# Binder design against a Rhodobacterales helix-turn-helix protein

Target sequence: MRQKTTDLLVGIGARLAITRNEIGLSQSDMAKEIGVSLRAYHSYEKGERGLPIEALVMLDEKFGADVTWILLGTKAARVQHDIDALEEFETSLDRFLIEQGIRIKSEKRGAIVARWYRSHIDGPEIKMEDVHTWIELLRE

Starting binder sequence: REKAKRKFEELRKRVEEIGPDLSPKEKEKRMEELFEEADKVKEDFEDDDEVYQIFALFIYILKKNKNKPNFQEIGLKAIDVFKFLLD

Co-folded model of the target and the binder:
Amino acid sequence: MRQKTTDLLVGIGARLAITRNEIGLSQSDMAKEIGVSLRAYHSYEKGERGLPIEALVMLDEKFGADVTWILLGTKAARVQHDIDALEEFETSLDRFLIEQGIRIKSEKRGAIVARWYRSHIDGPEIKMEDVHTWIELLRE
Amino acid sequence: REKAKRKFEELRKRVEEIGPDLSPKEKEKRMEELFEEADKVKEDFEDDDEVYQIFALFIYILKKNKNKPNFQEIGLKAIDVFKFLLD
């Protein structure tokens, strides 16, 4: 195996382990969830083998795992584009609350924005209908 | 194999044209061209399941990141990683 390929697989395995711990699963539980043997899973985290494509897709679909980061080690940059999207979201949220006459405590409004921002970064994209549902659950 | 690696290098040139300084309209146009070419490359390997799945995953990763401001960086890294996976 080429040295660069070995370095890639070790990096992927380390990020996989970090992701599993953030989700809060043991190696055994994660192996079950993505449909591989525990032995195979250990080899993925150690960087001895590459994760199967299907397992990566299951990580993404079941847990919202950052498979781009797992594979590539690259996170989305926080740049003016994200700032502009946040401003647009906050403006839309404010207009909705005013138009509907809805009152939300400041800390709850902050939680809505934070939840939207996490989805903006990590996906999947949240529809405004979902945001409106959150607002109804939190309104005074 | 070697044909698949050459196709990744062709796709790399497309990704290099999608820099962060493009207008939104120009970026959208070049993104559409990139995805159309990537889909065609994937279909060229429909008889080789392993290579087909590698291009399918490549397209999957690019689509998840199409709206990210560092798309070009992500795309170039993806080319390198997925070329190694062909080995």
């Amino acid at each position: 195996m080429r040295q660069k390929t070995t370095d890639l697989l070790v990096g992927i395995g380390a990020r996989l382990a970090i992701t599993r711990n953030e989700i809060g699963l043991s190696q055994s539980d994660m192996a079950k969830e993505i449909g591989v043997s525990l032995r195979a899973y250990h080899s993925y985290e150690k960087g001895e083998r590459g994760l199967p494509i299907e397992a990566l897709v299951m990580l993404d679909e079941k847990f919202g795992a950052d498979v781009t980061w797992i594979l590539l080690g690259t996170k989305a940059a926080r740049v003016q584009h994200d700032i502009d999207a946040l401003e647009e979201f906050e403006t839309s949220l404010d207009r909705f609350l005013i138009e509907q006459g809805i009152r939300i405590k400041s800390e709850k409004r902050g939680a809505i924005v934070a939840r939207w921002y996490r989805s903006h970064i990590d996906g999947p994209e949240i529809k405004m209908e979902d945001v409106h549902t959150w607002i109804e659950l939190l309104r005074e | 194999r070697e044909k698949a690696k050459r196709k990744f290098e062709e796709l790399r040139k497309r990704v290099e044209e999608i820099g962060p300084d493009l207008s939104p309209k120009e970026k959208e146009k070049r993104m559409e061209e990139l995805f159309e070419e990537a889909d065609k490359v994937k279909e060229d390997f429909e008889d080789d399941d392993e290579v087909y799945q590698i291009f399918a995953l490549f397209i999957y990763i690019l689509k998840k990141n199409k709206n990210k401001p560092n798309f070009q960086e992500i795309g170039l890294k993806a080319i390198d990683v997925f070329k190694f996976l062909l080995d």

All structures and outcomes described here are computed predictions of the binding interface, not measurements.

## Helix 4 and its neighbours

With the binder mutations Y60N and F84K, affinity for the target will probably fall sharply. In the starting design, Y60 on helix 3 hydrogen bonds to target D60, and F84 on helix 4 rests against target K4 and L8. The mutant has no reliably predicted binding arrangement, so its contacts cannot be read. Removing both aromatic rings may cost too much packing, but the effect of each is unknown. The starting design remains the baseline.

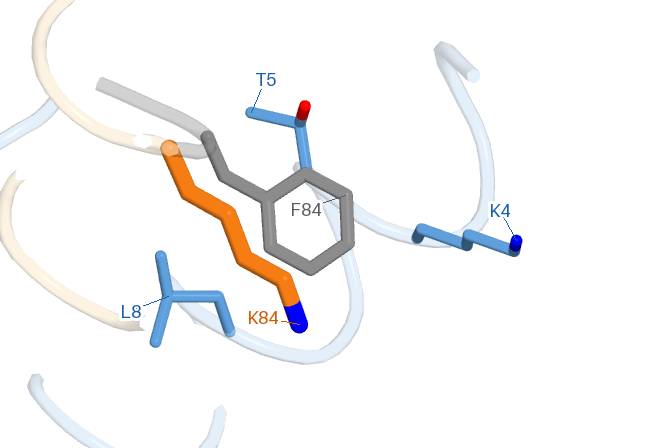
F84K near target K4, T5 and L8, with the old side chain in gray, the new one in orange and target residues in blue. Dashes in these pictures mark polar contacts in a single prediction; the discussion ignores those that don't recur across predictions.

The forecast for K68A with K77I is an improvement. The binder's loop residue K68 has no stable target contact, and alanine only grazes target A76. On helix 4, K77 lies against target L72, while isoleucine reaches both target L72 and T74. A branched hydrocarbon plausibly suits this leucine better than a charged lysine does, though either mutation could contribute. Both enter the baseline.

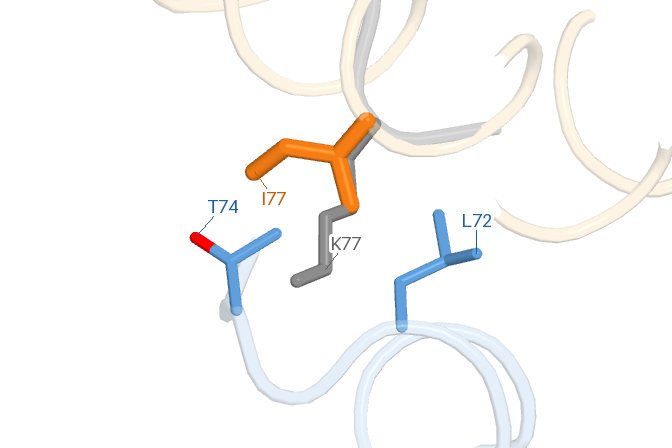
K77I beside target L72 and T74.

For K64Q with F84Y, the predicted change in binding is a decrease. K64 on binder helix 3 packs against target D60 and forms a salt bridge with it, whereas neutral glutamine only brushes target D60 and R78. Tyrosine at 84 keeps the phenylalanine's contacts and adds a hydrogen bond from its backbone to target T5. The missing charge pair is the likelier cause of the decline. Neither mutation is kept.

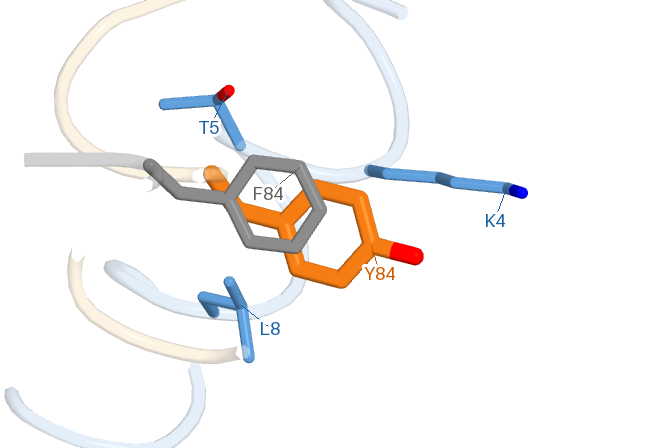
F84Y beside target K4, T5 and L8.

With P69D and F84G, predicted binding is up by a wide margin. P69, in the binder's loop, has no lasting target contact. Aspartate there forms a backbone-to-backbone hydrogen bond with target A77, packs against target Q80 and bonds to that residue's backbone. Glycine at 84 gives up the packing on target K4 and L8, but its backbone hydrogen bonds to target T5.

Helix 3 also engages more closely: binder Q53 bonds to the backbone of target I53, and binder A56 and Y60 pack against the same residue. Binder I77 loses its contact with target L72. Replacing a restrictive proline and a bulky ring may let the binder settle differently, although their shares cannot be separated. This design becomes the baseline.

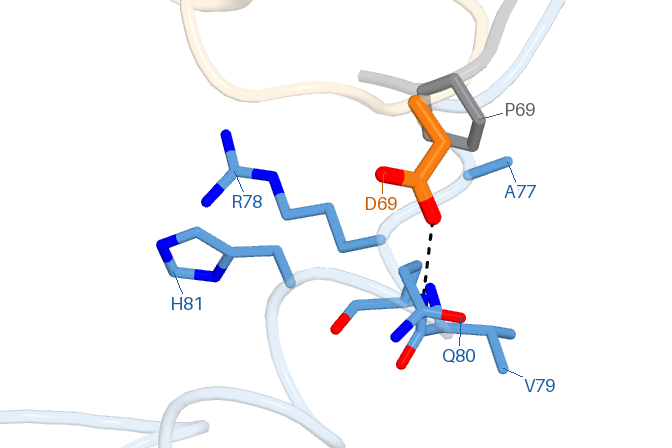
P69D beside the target stretch from A77 to H81.

## Helix 3 and the hydrophobic centre

The prediction for R14L with Q53N is a gain in binding. Position 14, on binder helix 1, has no consistent target contact as either residue. On helix 3, Q53 packs against target P52 and I53 and bonds to the I53 backbone. The shorter asparagine keeps that bond and the P52 contact, and adds a bond to the backbone of target L51. Its amide seems well placed for this stretch of main chain, though an indirect effect of R14L is possible.

Elsewhere, binder I77 regains target L72, N65 stops packing on target T68, and D69 and N70 lose their bonds to the backbones of target A77 and K75, respectively. Both mutations carry forward into the baseline.

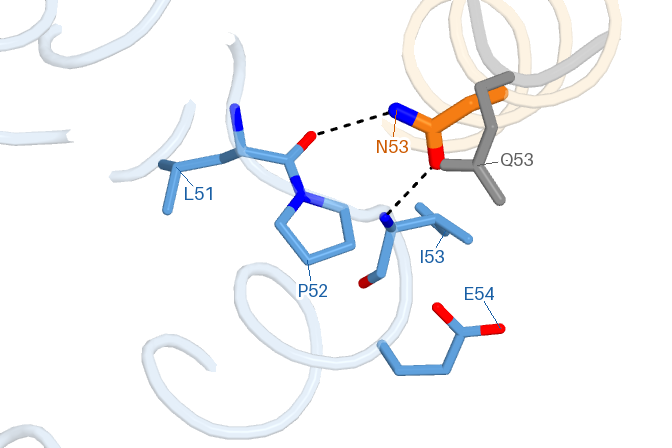
Q53N beside target L51, P52, I53 and E54.

If V81E and L85A are introduced on helix 4, affinity will probably drop steeply. Glutamate at 81 still lies against target L72, as valine does, but puts a charge on a nonpolar surface. Binder L85 packs against target L8, L9 and I12, while alanine makes only faint contact with target T5 and L8. The bond from binder G84 to target T5 also disappears. Both mutations plausibly weaken hydrophobic packing, and the baseline stands.

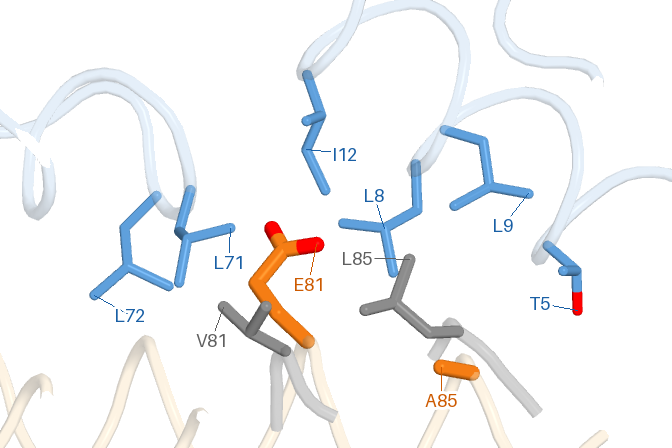
L85A and V81E with target L8, L9, I12, L71 and L72.

The forecast for I61K with K64W is a major setback. In the baseline, I61 on helix 3 nestles among target V67, T68, L71 and L72, and binder K64 pairs with target D60. The mutant yields no dependable model of the complex. A charge in the hydrophobic centre could explain this, as could a bulky ring in place of the salt bridge. The design is set aside.

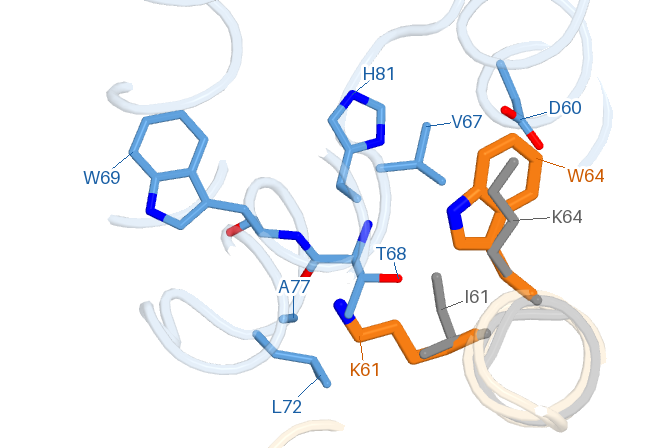
I61K and K64W laid onto the baseline's pose, near target D60, V67, T68 and L72.

For I61E with A78M, the predicted change in binding is a large decrease. Position 61 now carries a negative charge, and a long methionine replaces the helix 4 alanine that sits against target L72. Again, the binder cannot be placed with confidence. Together with the I61K design, this suggests that the patch around target L71 tolerates neither charge, although crowding at binder position 78 may also matter. The baseline is unchanged.

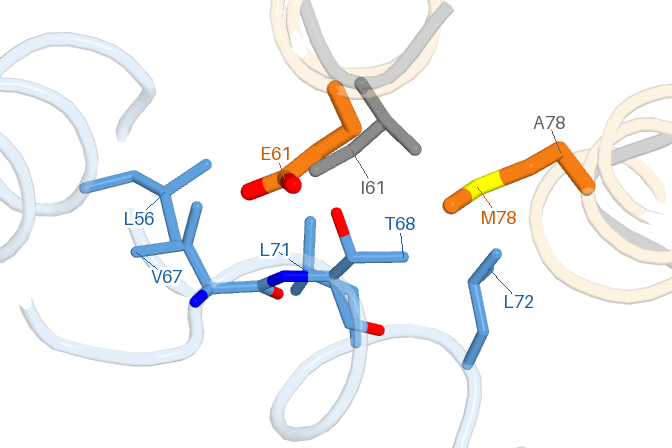
I61E and A78M laid onto the baseline's pose, near target V67, T68, L71 and L72.

## Around target I53 and D60

With N53Y and A68S, predicted binding is far down. Tyrosine loses the asparagine's bonds to the backbones of target L51 and I53 and only skims target E54. Nearby, binder A56 comes off target I53, and binder L57 comes off target L56 and L71. Serine at 68 keeps the contact that alanine by now makes with target Q80. This points to the large ring at 53 as the likelier problem. Neither mutation is adopted.

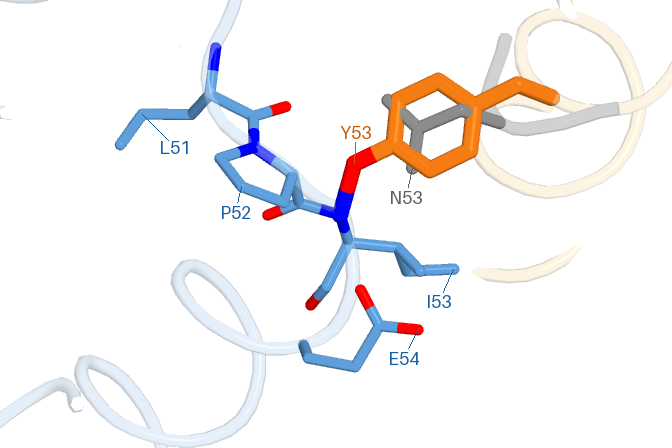
N53Y beside the target stretch from L51 to E54.

The prediction for Y60V with N70L is a heavy loss of binding. Binder Y60 spreads across target I53, L56, V57 and D60 and hydrogen bonds to D60, whereas valine reaches only I53. In the loop, leucine at 70 turns a slight touch on target A76 into packing, and its backbone bonds to target Q80. Those additions apparently cannot offset the lost tyrosine contacts. The baseline stays.

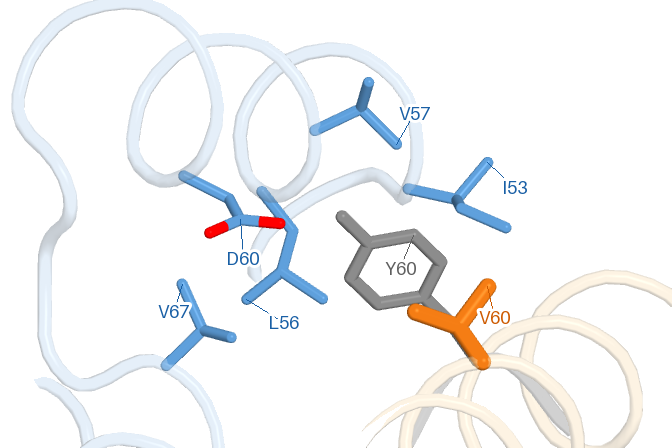
Y60V with target I53, L56, V57 and D60.

Given K64L and I74L, affinity will probably decrease. Leucine at 64 cannot form the lysine's salt bridge and lies only loosely near target D60, V67, T68 and R78. On helix 4, I74 makes glancing contact with target T68, L72 and A77, while leucine packs against target A76. As with K64Q, the decline accompanies the loss of a positive charge facing target D60. The mutations are not kept.

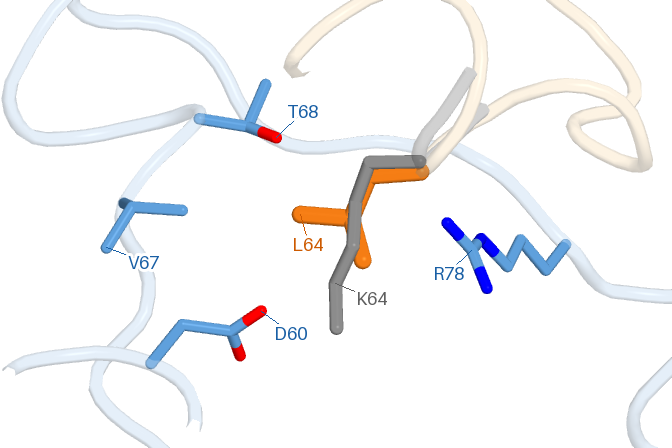
K64L with target D60, V67, T68 and R78.

The forecast for Y60F with F82Y is a severe setback. Without the hydroxyl, binder residue 60 loses its bond to target D60, and here the ring packs against target I53, V57 and V67. F82 on helix 4 rests on target L71, but tyrosine only brushes target L71 and L72, perhaps because its hydroxyl suits leucines poorly. Binder N53 also loses target L51 and P52. Despite some added loop contacts, the baseline holds.

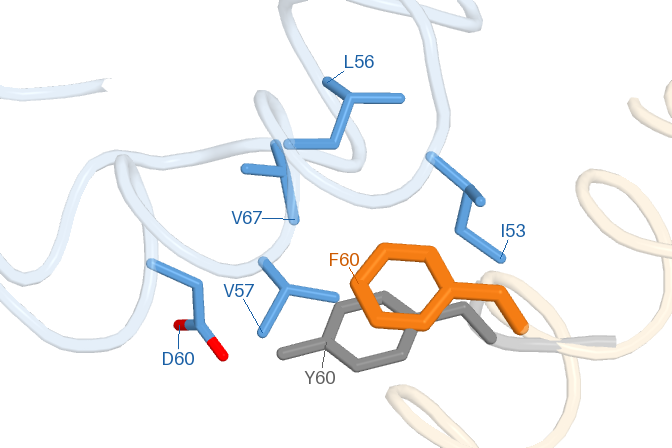
Y60F with target I53, L56, V57, D60 and V67.

For Y60W with L85I, the predicted change in binding is a sharp decrease. Tryptophan covers target I53, L56, V57 and V67 but makes no bond to target D60, and binder N53 loses its hold on target L51, P52 and I53. Isoleucine at 85 only grazes target T5, L8 and I12, where leucine packs firmly. Shape seems to matter as well as hydrophobicity, though the two effects are not separated. The design is dropped.

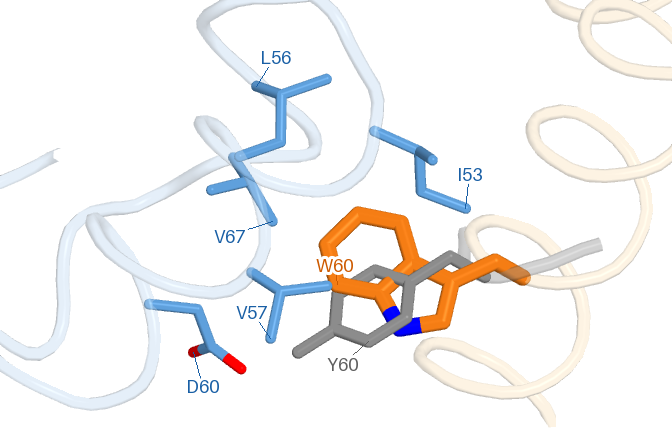
Y60W with target I53, L56, V57, D60 and V67.

With A56V and F82I, predicted binding is down substantially. A56 on helix 3 fits against target I53, yet the larger valine makes only marginal contact, and binder N53 loses its backbone bonds and packing. Isoleucine at 82 keeps the contact with target L71, and binder D87 gains a salt bridge to target R2. One reading is that valine props this end of helix 3 away from the target. The baseline is retained.

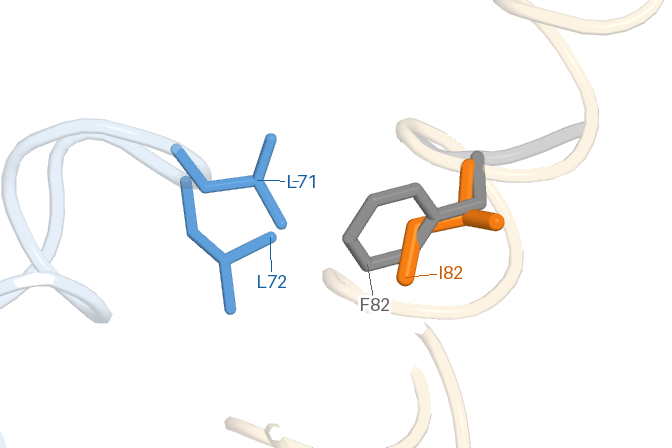
F82I beside target L71 and L72.

The prediction for Y60F with D69Y is a loss of binding. This time phenylalanine keeps the tyrosine's packing on target I53, L56, V57 and D60, losing only the hydrogen bond. Binder D69 has no persistent target contact in the current baseline, and tyrosine there just reaches target Q80. Both Y60F designs decline, which suggests that the hydroxyl is useful, though neither tests it alone. The baseline does not change.

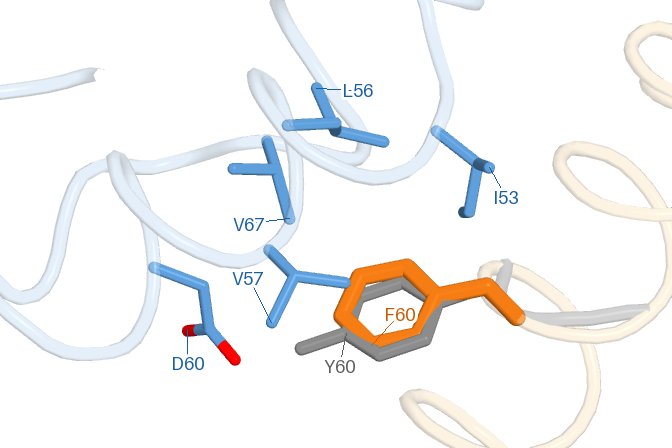
Y60F with target I53, L56, V57, D60 and V67.

With N53L and A56M in place, affinity will probably fall a long way. Leucine packs against target I53, but its side chain cannot hydrogen bond to the target backbone. Methionine at 56 finds no stable contact, and binder Y60 pulls away from target I53 and L56. This corner appears to prefer a compact polar residue next to a very small one. Neither mutation carries forward.

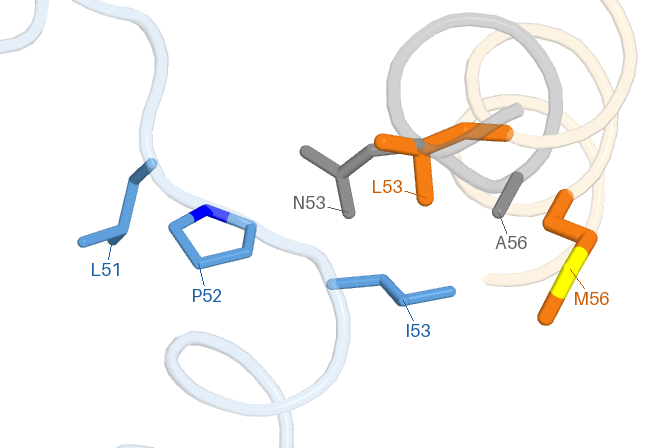
N53L and A56M near target L51, P52 and I53.

## Around target T68, L71 and L72

The forecast for N65D with A78M is a large setback. In the baseline, N65 on helix 3 hydrogen bonds to target T68, and binder A78 sits against target L72. No trustworthy arrangement emerges for the mutant. Aspartate adds a charge and removes the amide's hydrogen bond donor, while methionine may be too large for its space. Both A78M designs fare badly, but each includes a new acidic residue, so the cause stays open. The baseline stands.

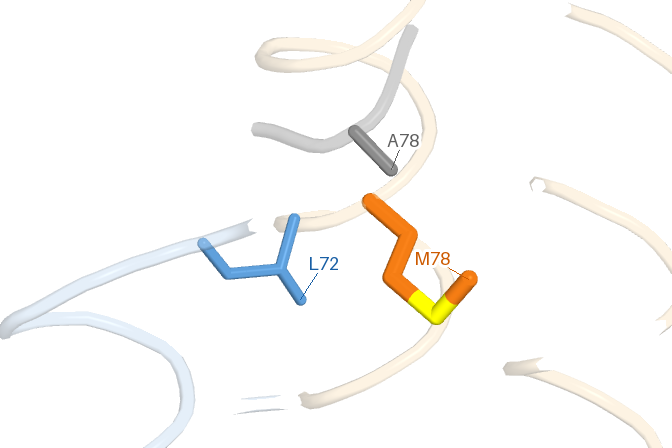
A78M beside target L72.

For K64R with V81I, predicted binding is essentially unchanged. Arginine preserves the lysine's packing and salt bridge with target D60, and isoleucine preserves the valine's contact with target L72. Binder K5 no longer sits near the like-charged target R2, with no evident net benefit. Both positions seem to accept a substitute of similar chemistry. With no clear gain, the baseline keeps K64 and V81.

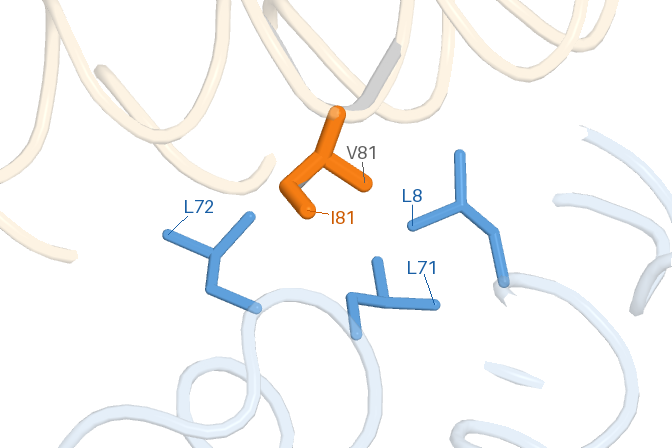
V81I with target L8, L71 and L72.

With I61G and L85M, predicted binding is down sharply. Glycine removes the side chain that packs among target V67, T68, L71 and L72, leaving slight contact with T68 and L71. Methionine at 85 only skims target T5, L8 and I12. Binder L57 also loses target L71, and binder K64 stops packing on target D60. Both hydrophobic patches loosen, which probably accounts for the result, and the mutations are discarded.

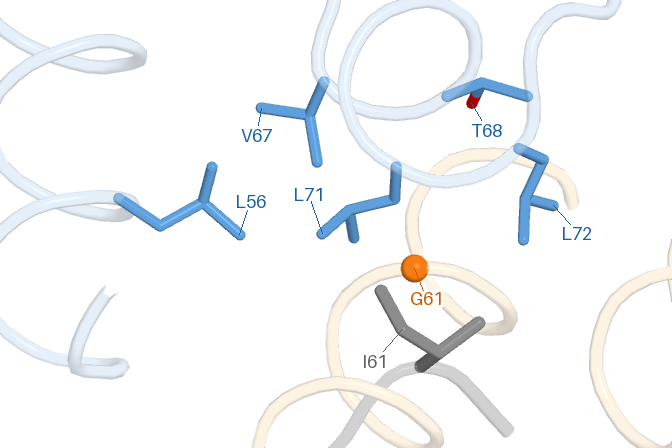
I61G with target L56, V67, T68, L71 and L72.

## What the target wants from a binder

The best design carries R14L, Q53N, K68A, P69D, K77I and F84G. It is predicted to bind far better than the starting design, and its interface is modelled with confidence.

Final binder sequence: REKAKRKFEELRKLVEEIGPDLSPKEKEKRMEELFEEADKVKEDFEDDDEVYNIFALFIYILKKNKNADNFQEIGLIAIDVFKGLLD

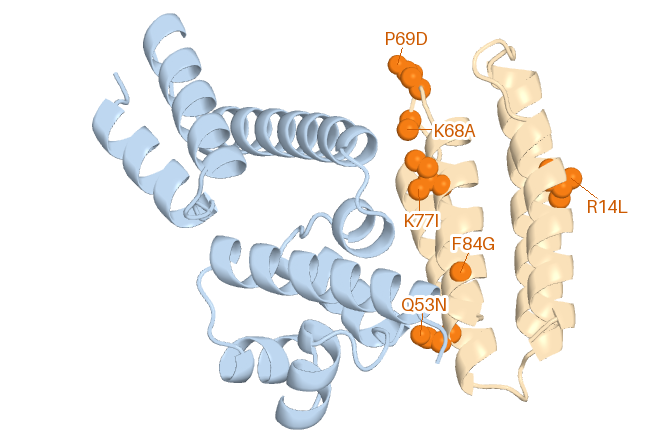
The final complex, with the target in pale blue, the binder in pale orange and side chains that differ from the start as orange spheres.

Because mutations come in pairs, the preferences at single positions are inferences. The predictions favor a hydrophobic centre, with binder L57 and I61 covering the target surface around L56, V67 and L71. Binder I77, A78, V81 and F82 extend this packing over target L71 and L72, and isoleucine also seems acceptable at 81. Against target L8, L9 and I12, leucine at binder position 85 packs better than alanine, isoleucine or methionine.

Around that centre, the predictions favor specific polar partners. Binder N53 bonds to the backbone of target L51 and I53, with a small A56 alongside, and binder N65 bonds to target T68. Target D60 is best met by tyrosine at binder position 60 and lysine or arginine at 64. Binder position 84 needs no large side chain, since glycine bonds to target T5 through its backbone. The loop's A68 and D69 both arrive in improved designs, although only A68 retains a steady target contact.

The predictions argue against charge at binder positions 61 and 81, glycine at 61, and larger or more hydrophobic residues at 53 and 56. They also disfavor methionine at 78, replacing Y60 or L85, and removing the positive charge at 64.